Nanobody substitutions against gorilla S100-A15A

The target is protein S100-A15A from Gorilla gorilla gorilla.

Target sequence: MTDTPVEESLFQIIHCFHQYAARQGDMETLSLQELQALLMDNMPRFMDSLGQKEPYYVTELFQATDKNRDNQICFDEFLYILGKLVKDYHLQYHRQLCARYCAQHSLY

Starting nanobody, numbered sequentially rather than by an antibody scheme: EVQLVESGGGLVQPGRSLTLSCAASGFTVELNVVGWYRQAPGKQRELVAAILRTIITYADSVKGRFTISRDNAKNSIYLQMNSLRPEDTALYYCAAVLLENMRGYWGQGTQVTVSS

Predicted structure:
Amino acid sequence: MTDTPVEESLFQIIHCFHQYAARQGDMETLSLQELQALLMDNMPRFMDSLGQKEPYYVTELFQATDKNRDNQICFDEFLYILGKLVKDYHLQYHRQLCARYCAQHSLY
Amino acid sequence: EVQLVESGGGLVQPGRSLTLSCAASGFTVELNVVGWYRQAPGKQRELVAAILRTIITYADSVKGRFTISRDNAKNSIYLQMNSLRPEDTALYYCAAVLLENMRGYWGQGTQVTVSS
């Protein structure tokens, strides 16, 4: 049975979460430190791009998601954080493309 | 009921090999995250190897020496441990995370002791 490219990508994300969650303690959740390691190891371009403008971006997003303040997030909360990361990165990239287009195609 | 039953542990000399087995029931090993963890006395439990679908991860300390495998027909996973070292001495746990509920389950553990 062959996974599609999208299915493979999703399984990679699931596996990556559990790889980092299992480093210390509970296989079901990530600490802030585990999330930071996961993102730096696996998503360095996202971290570099977003961190230039908001150096505490991940920490603040983690804290907002960790409502019970036990320094742990579950997989659902992790997916929310990834979605926010991807959205914010995509918006930055889109804004850059729009700025280049406007500069290149200016009409008087 | 989810159950994970490890076997195959024992006392072995350094440089030797050992194969651990884990029989699973109550879920399908093919469809979930399954793997091996270990805990040495006074230390935290650490990942040894895990598998999901075709994706396999090993701890750096065991890469090239240990191999995880899965037998879907027997609903079992294995850990082939080669070139064993005294620092591999630990209680080895079979573990699973079920994708349907994202809950983790542990076996009881099997002791591996590597000593002269």

All structures and binding effects described here are computed predictions, not measurements.

Mutant 1. T54R and T57S alter the binder's CDR2 loop, where Thr54 has no stable contact and Thr57 hydrogen-bonds to target His15 while lying against it and Gln19. The pair ranks slightly higher than the starting design and becomes the current lead. Arg54 grazes target Thr2, Asp3 and Glu8, while Ser57 keeps the hydrogen bond but leaves Gln19. A positive charge near acidic residues may help, though neither substitution is tested alone.

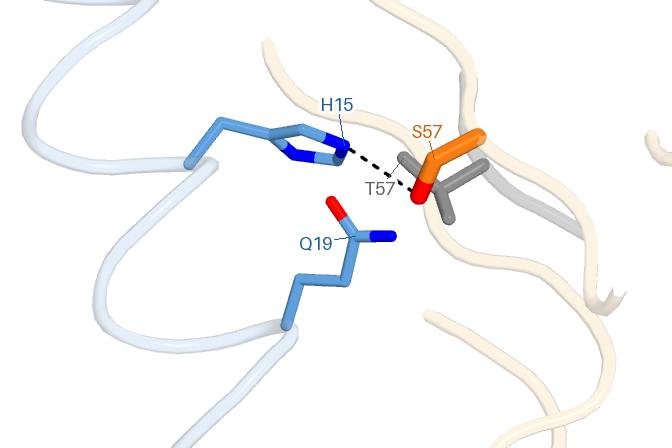
T57S beside target His15 and Gln19, with the old side chain gray, the new one orange and target residues blue. Dashes in these pictures mark polar contacts in a single prediction; some don't hold up in repeat predictions, and the text doesn't count them.

Mutant 2. R54T removes the arginine that skims the target's N-terminal region, and I55F replaces an isoleucine resting on target Phe11, Gln12 and His15. Predicted affinity rises slightly, and both are carried forward. Thr54 makes no lasting contact, and Phe55 meets the same residues as isoleucine. Its broad ring may cover this helix surface better.

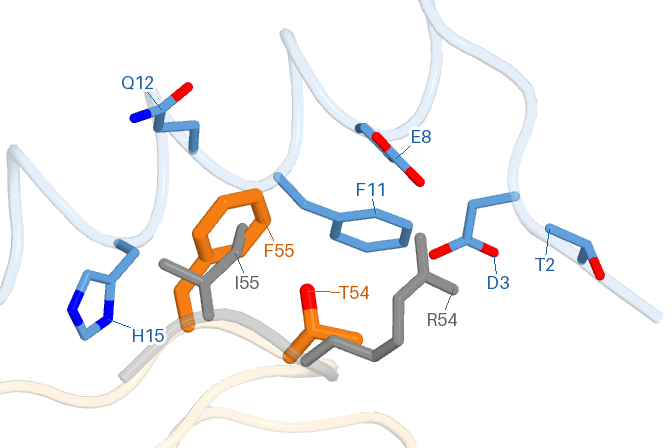
I55F and R54T with target Thr2, Asp3, Glu8, Phe11, Gln12 and His15.

Mutant 3. R53A is paired with V97T. Binder Arg53 forms a salt bridge with target Asp3 and leans on Phe11, while Val97 in CDR3 touches target His18 and Met27. The predicted loss is large, so the current lead stands. No reliable bound arrangement emerges. Losing the charge and putting a hydroxyl beside methionine are both plausible costs.

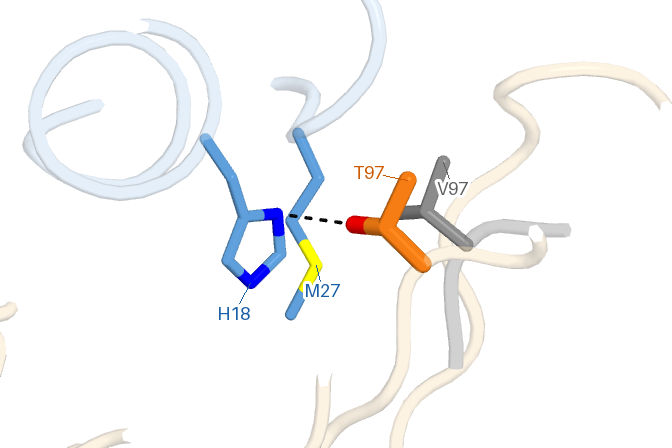
V97T near target His18 and Met27.

Mutant 4. F55I, A96W and Y105I change the ring on target Phe11, Gln12 and His15 and two CDR3 residues that only brush target Met27. This is a far poorer predicted binder and is set aside. Its placement is too uncertain to read contacts from. Tryptophan may be too bulky for the alanine's space, but the three effects cannot be separated.

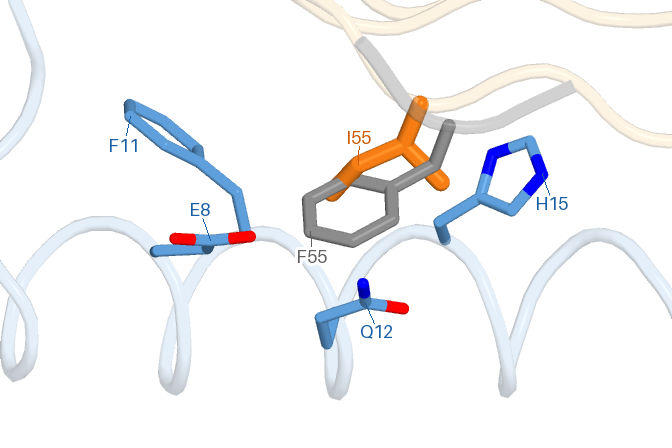
F55I with target Glu8, Phe11, Gln12 and His15.

Mutant 5. T54R, E100P and M102W come together. Binder Thr54 and Glu100 have no consistent partners, and Met102 touches target His18 and Phe75. Predicted affinity rises, and all three enter the current lead. Arg54 now forms a salt bridge with target Glu8, while Pro100 stays unengaged. Trp102 spreads across target Ile14, Phe17, His18, Glu28 and Phe75 and hydrogen-bonds to the Met27 backbone. In the binder's framework, Tyr37 gains a hydrogen bond to target His18. An indole, offering a wide nonpolar face and an NH donor, seems suited to this partly aromatic site, although the gain belongs to the trio.

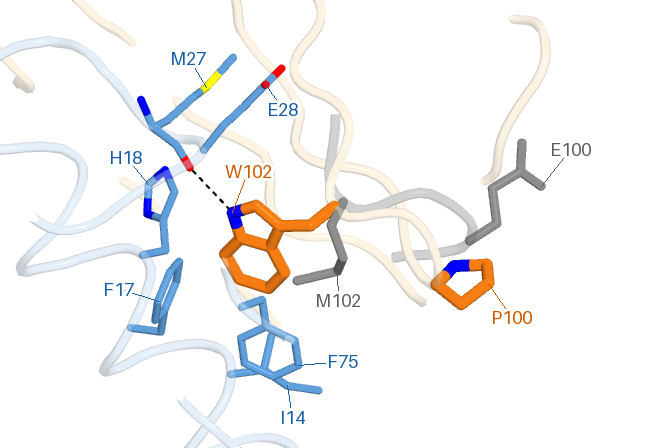
M102W and E100P with target Ile14, Phe17, His18, Met27, Glu28 and Phe75.

Mutant 6. V33T replaces a CDR1 valine that sits against target His18. The result is a predicted gain, and this mutant becomes the current lead. Thr33 touches the same histidine, so the contacts do not explain the improvement. A similarly shaped but more polar side chain may be a better neighbor for the imidazole ring.

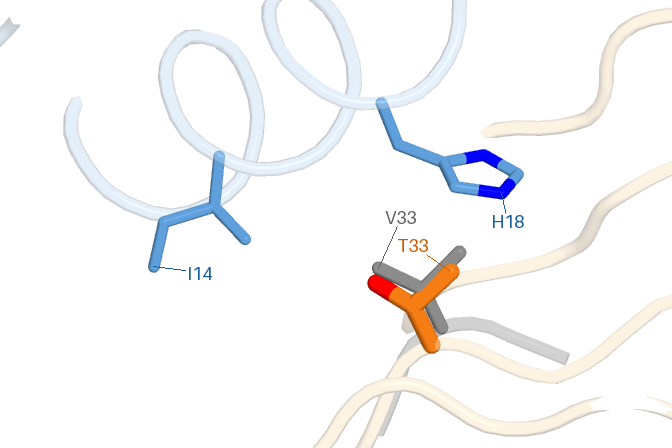
V33T beside target Ile14 and His18.

Mutant 7. T28A, T33R and W102M alter a CDR1 threonine with no regular contact, the threonine on target His18, and the tryptophan lying among target Phe17, Phe75 and their neighbors. The mutant ranks far lower and is dropped. Ala28 remains unengaged, and Arg33 adds a hydrogen bond to target His15. Met102 retains only target Ile14 and Phe75. Losing the indole's packing and backbone bond probably hurts, and arginine may also crowd its site.

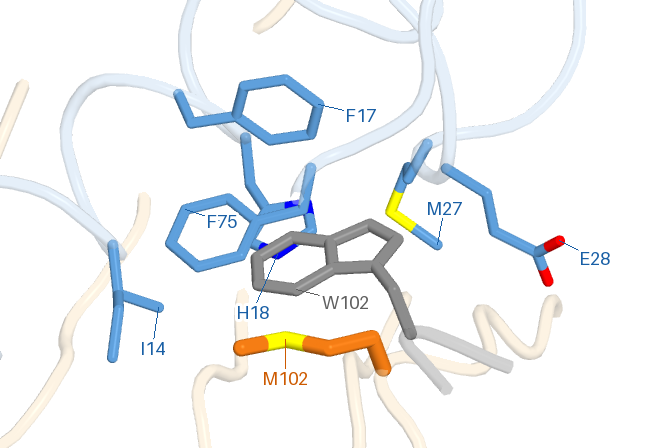
W102M among target Ile14, Phe17, His18, Met27, Glu28 and Phe75.

Mutant 8. R54Y by itself replaces the arginine paired with target Glu8. Predicted affinity falls, and arginine stays. Tyr54 hydrogen-bonds to the backbone of target Met1, and binder Arg103 picks up a salt bridge with target Glu28. In this setting, those contacts apparently do not repay the loss at Glu8.

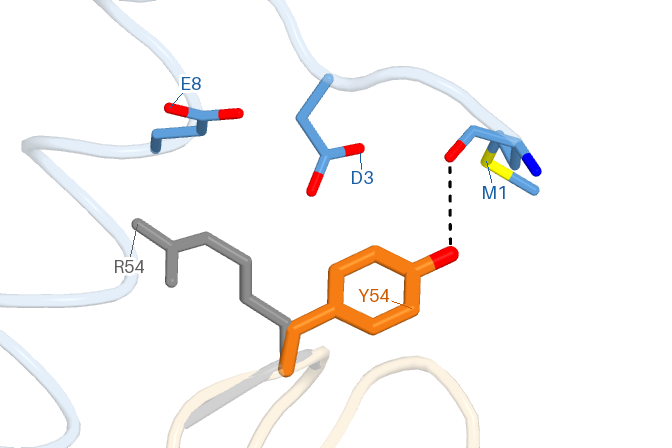
R54Y with target Met1, Asp3 and Glu8.

Mutant 9. R53K changes the residue that pairs with target Asp3 and rests on Phe11. It gives a poorer predicted binder and is not kept. Lys53 preserves both interactions, leaving no obvious cause among the contacts. Arginine's flat guanidinium group may meet the carboxylate and the aromatic ring with better geometry than lysine's amine.

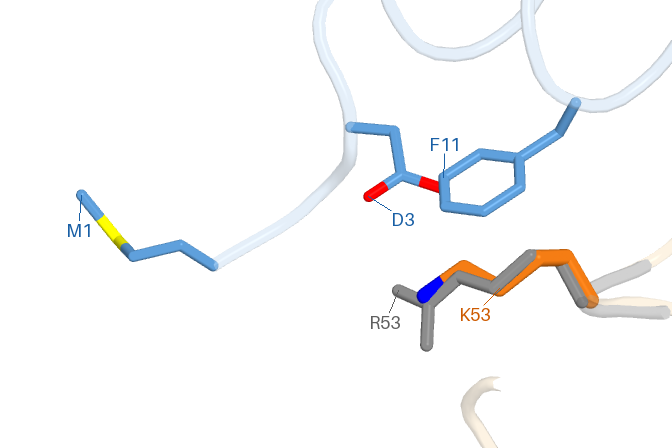
R53K near target Met1, Asp3 and Phe11.

Mutant 10. R54N and F55L replace the salt-bridge partner of target Glu8 and the ring that now covers target Glu8, Phe11, Gln12 and His15. Predicted affinity is about unchanged, and the current lead is retained. Asn54 finds no steady partner, while Leu55 keeps the ring's contacts except Glu8. The salt bridge thus seems dispensable in this combination, perhaps because leucine fits well enough to compensate.

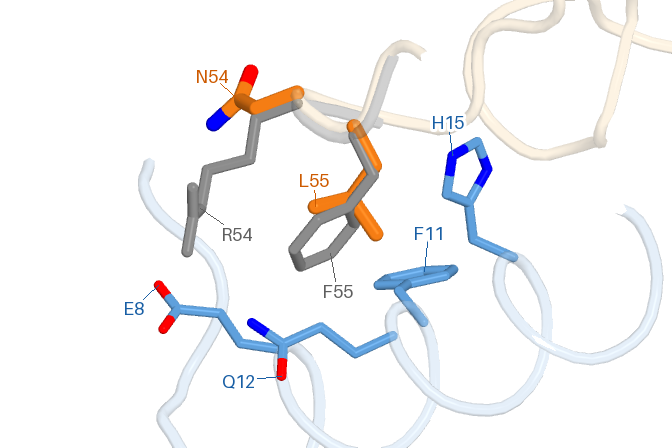
F55L and R54N with target Glu8, Phe11, Gln12 and His15.

Mutant 11. R53K, R54E and W102M change the arginines paired with target Asp3 and Glu8 and the tryptophan bonded to the target's Met27 backbone. A large predicted loss follows, and none is adopted. The binder cannot be placed with confidence. Glu54 might be repelled by the acidic target residues nearby, adding to the known cost of Lys53 and the probable cost of removing the indole.

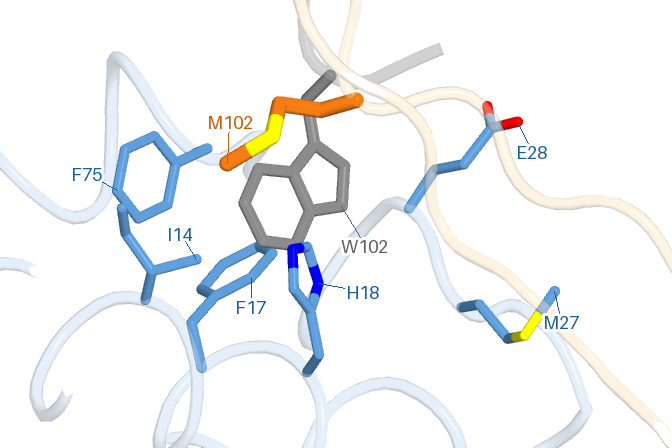
W102M with target Ile14, Phe17, His18, Met27, Glu28 and Phe75.

Mutant 12. W102M and G104S both lie in CDR3. Trp102 fills the site around target Phe17 and Phe75, and Gly104 makes a backbone hydrogen bond to target Glu28. The pair ranks lower, leaving the current lead in place. Ser104 keeps that bond and adds another to Glu28, but Met102 reaches only target His18 and Phe75, and binder Tyr37 loses its bond to His18. The added polar contact seems unable to make up for the missing ring.

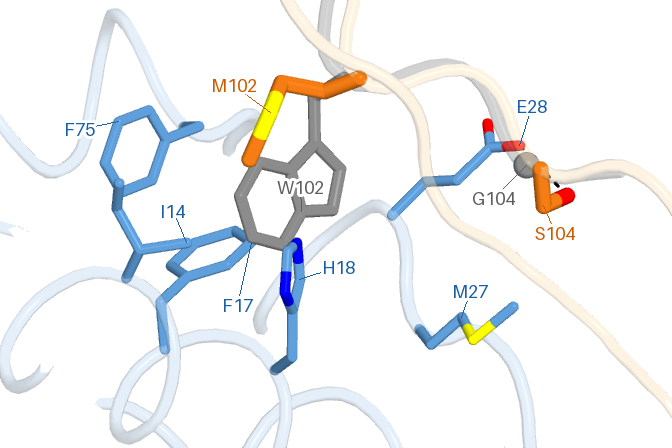
W102M and G104S with target Ile14, Phe17, His18, Met27, Glu28 and Phe75.

Mutant 13. R53K, R54T and W102M replace the binder's partners for target Asp3, Glu8 and the patch around Phe17, respectively. Predicted affinity falls sharply, and the mutant is discarded. Lys53 holds its salt bridge, but Thr54 lets go of Glu8. Met102 touches target Ile14, His18 and Phe75 without bonding to Met27. Several separate losses probably accumulate.

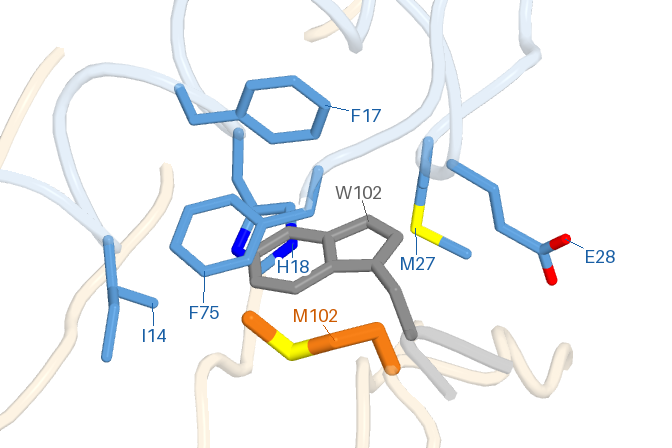
W102M beside target Ile14, Phe17, His18, Met27, Glu28 and Phe75.

Mutant 14. R54T and F55N change the arginine on target Glu8 and the phenylalanine spanning target Glu8, Phe11, Gln12 and His15. This much poorer predicted binder is not carried forward. Thr54 is disengaged, and Asn55 keeps only Gln12 and His15. Since Thr54 is tolerated in mutant 2, the likelier cause is a small polar residue at 55 giving up hydrophobic contact with Phe11.

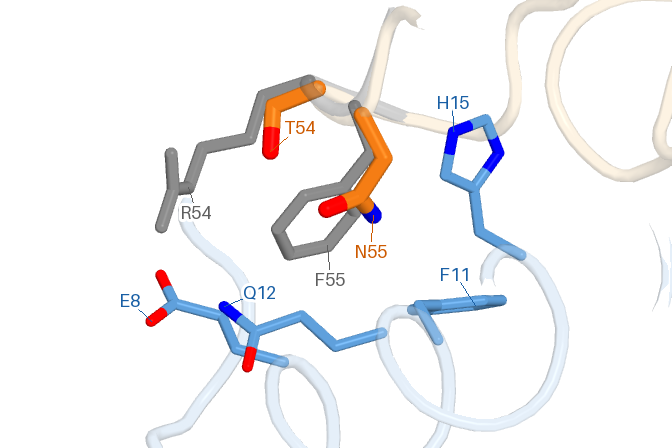
F55N and R54T with target Glu8, Phe11, Gln12 and His15.

Mutant 15. F55I and S57T restore two starting residues. Binder Phe55 lies along the target helix from Glu8 to His15, and Ser57 lightly touches target His15 and Gln19. The mutant ranks far lower, so neither is kept. There is no trustworthy bound structure to explain why. Both residues make contacts in the starting design, which suggests that their effect depends on the surrounding substitutions.

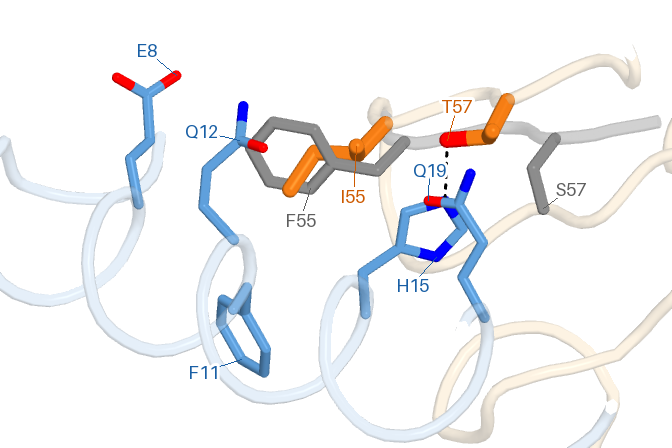
F55I and S57T with target Glu8, Phe11, Gln12, His15 and Gln19.

Mutant 16. F55S and A96Y replace that same helix-covering ring and a CDR3 alanine just within reach of target Met27. The predicted loss is large, and the current lead stays. The binding geometry is uncertain. Serine may offer too little nonpolar surface, and tyrosine may overfill position 96, as proposed for tryptophan in mutant 4.

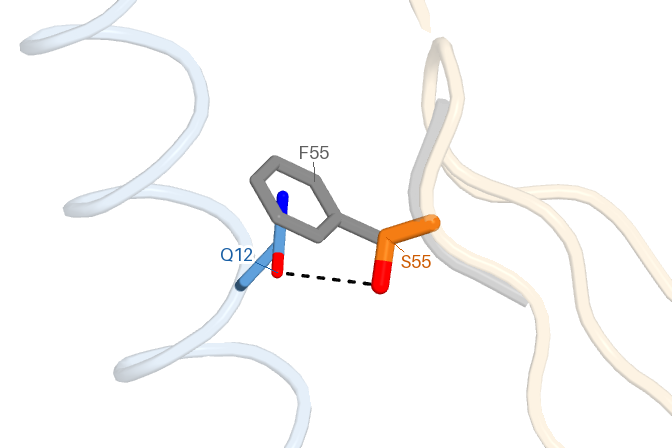
F55S near target Gln12, with the old binder superimposed on the new pose.

Mutant 17. A50Y, L99W and W102V are combined. Binder Ala50 grazes target His15 and His18, Leu99 rests on target Phe75, and Trp102 occupies the adjoining patch. Predicted affinity falls steeply, and all three are left behind. Tyr50 hydrogen-bonds to target His15, Trp99 meets target Ile14 instead of Phe75, and Val102 retains only Phe75. New rings at these positions apparently cannot stand in for the one at 102, and may carry costs of their own.

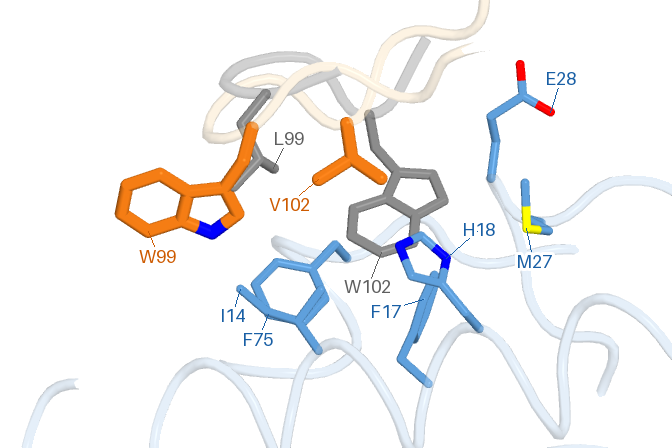
W102V and L99W with target Ile14, Phe17, His18, Met27, Glu28 and Phe75.

Mutant 18. T33R, R53K and W102M alter the threonine on target His18, the arginine on target Asp3 and Phe11, and the tryptophan bonded to target Met27. The combination ranks far lower and is not adopted. Arg33 and Lys53 keep their predecessors' contacts, but Met102 holds only target Ile14 and Phe75, and binder Tyr37 again loses its bond to target His18. Reduced packing at 102 probably compounds the cost of lysine.

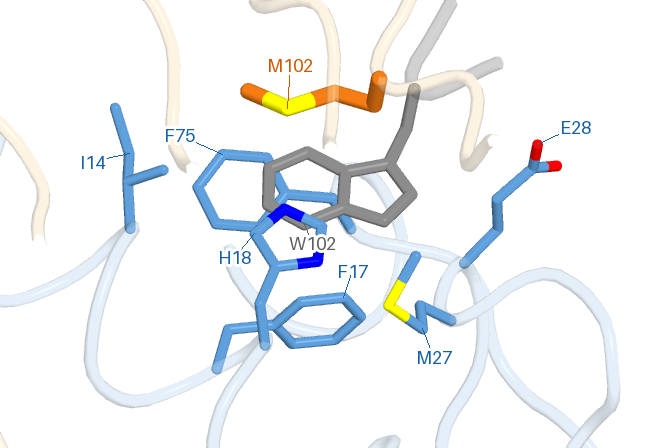
W102M near target Ile14, Phe17, His18, Met27, Glu28 and Phe75.

The best design overall is mutant 6, which carries V33T, T54R, I55F, T57S, E100P and M102W. It ranks far higher than the starting nanobody, and its interface is predicted with moderate confidence.

Final sequence: EVQLVESGGGLVQPGRSLTLSCAASGFTVELNTVGWYRQAPGKQRELVAAILRRFISYADSVKGRFTISRDNAKNSIYLQMNSLRPEDTALYYCAAVLLPNWRGYWGQGTQVTVSS

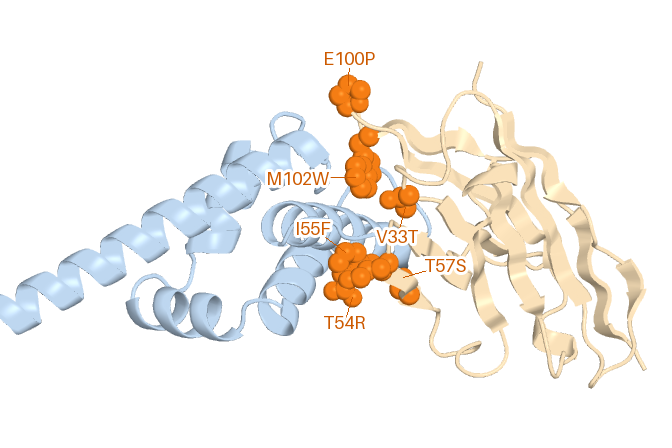
The final complex, with the target pale blue, the binder pale orange and side chains that differ from the start as orange spheres.

Against this target, the predictions favor a large aromatic hydrogen-bond donor at binder position 102, where tryptophan covers the patch around target Ile14, Phe17, His18 and Phe75 and reaches the Met27 backbone. Every mutant that removes it ranks lower, although none changes it alone. Nearby, they favor threonine over valine at 33, against target His18. Binder Tyr37, Leu47, Ala95, Val97 and Trp106 supply a largely nonpolar surface for target His18, Ala22 and Met27, while the backbone of binder Gly104 bonds to target Glu28.

In CDR2, the predictions favor arginine over lysine at 53, facing target Asp3 and Phe11. They also favor a hydrophobic side chain at 55, phenylalanine or possibly leucine, joining binder Leu52 on target Phe11 and His15. Arginine at 54 suits target Glu8 and outranks tyrosine, but asparagine is tolerated alongside Leu55.

The predictions disfavor methionine or valine at 102, small polar residues at 55, bulky rings at 96, arginine at 33 and a negative charge at 54. Each of those warnings rests on combined substitutions, so they are less certain than the single-substitution comparisons.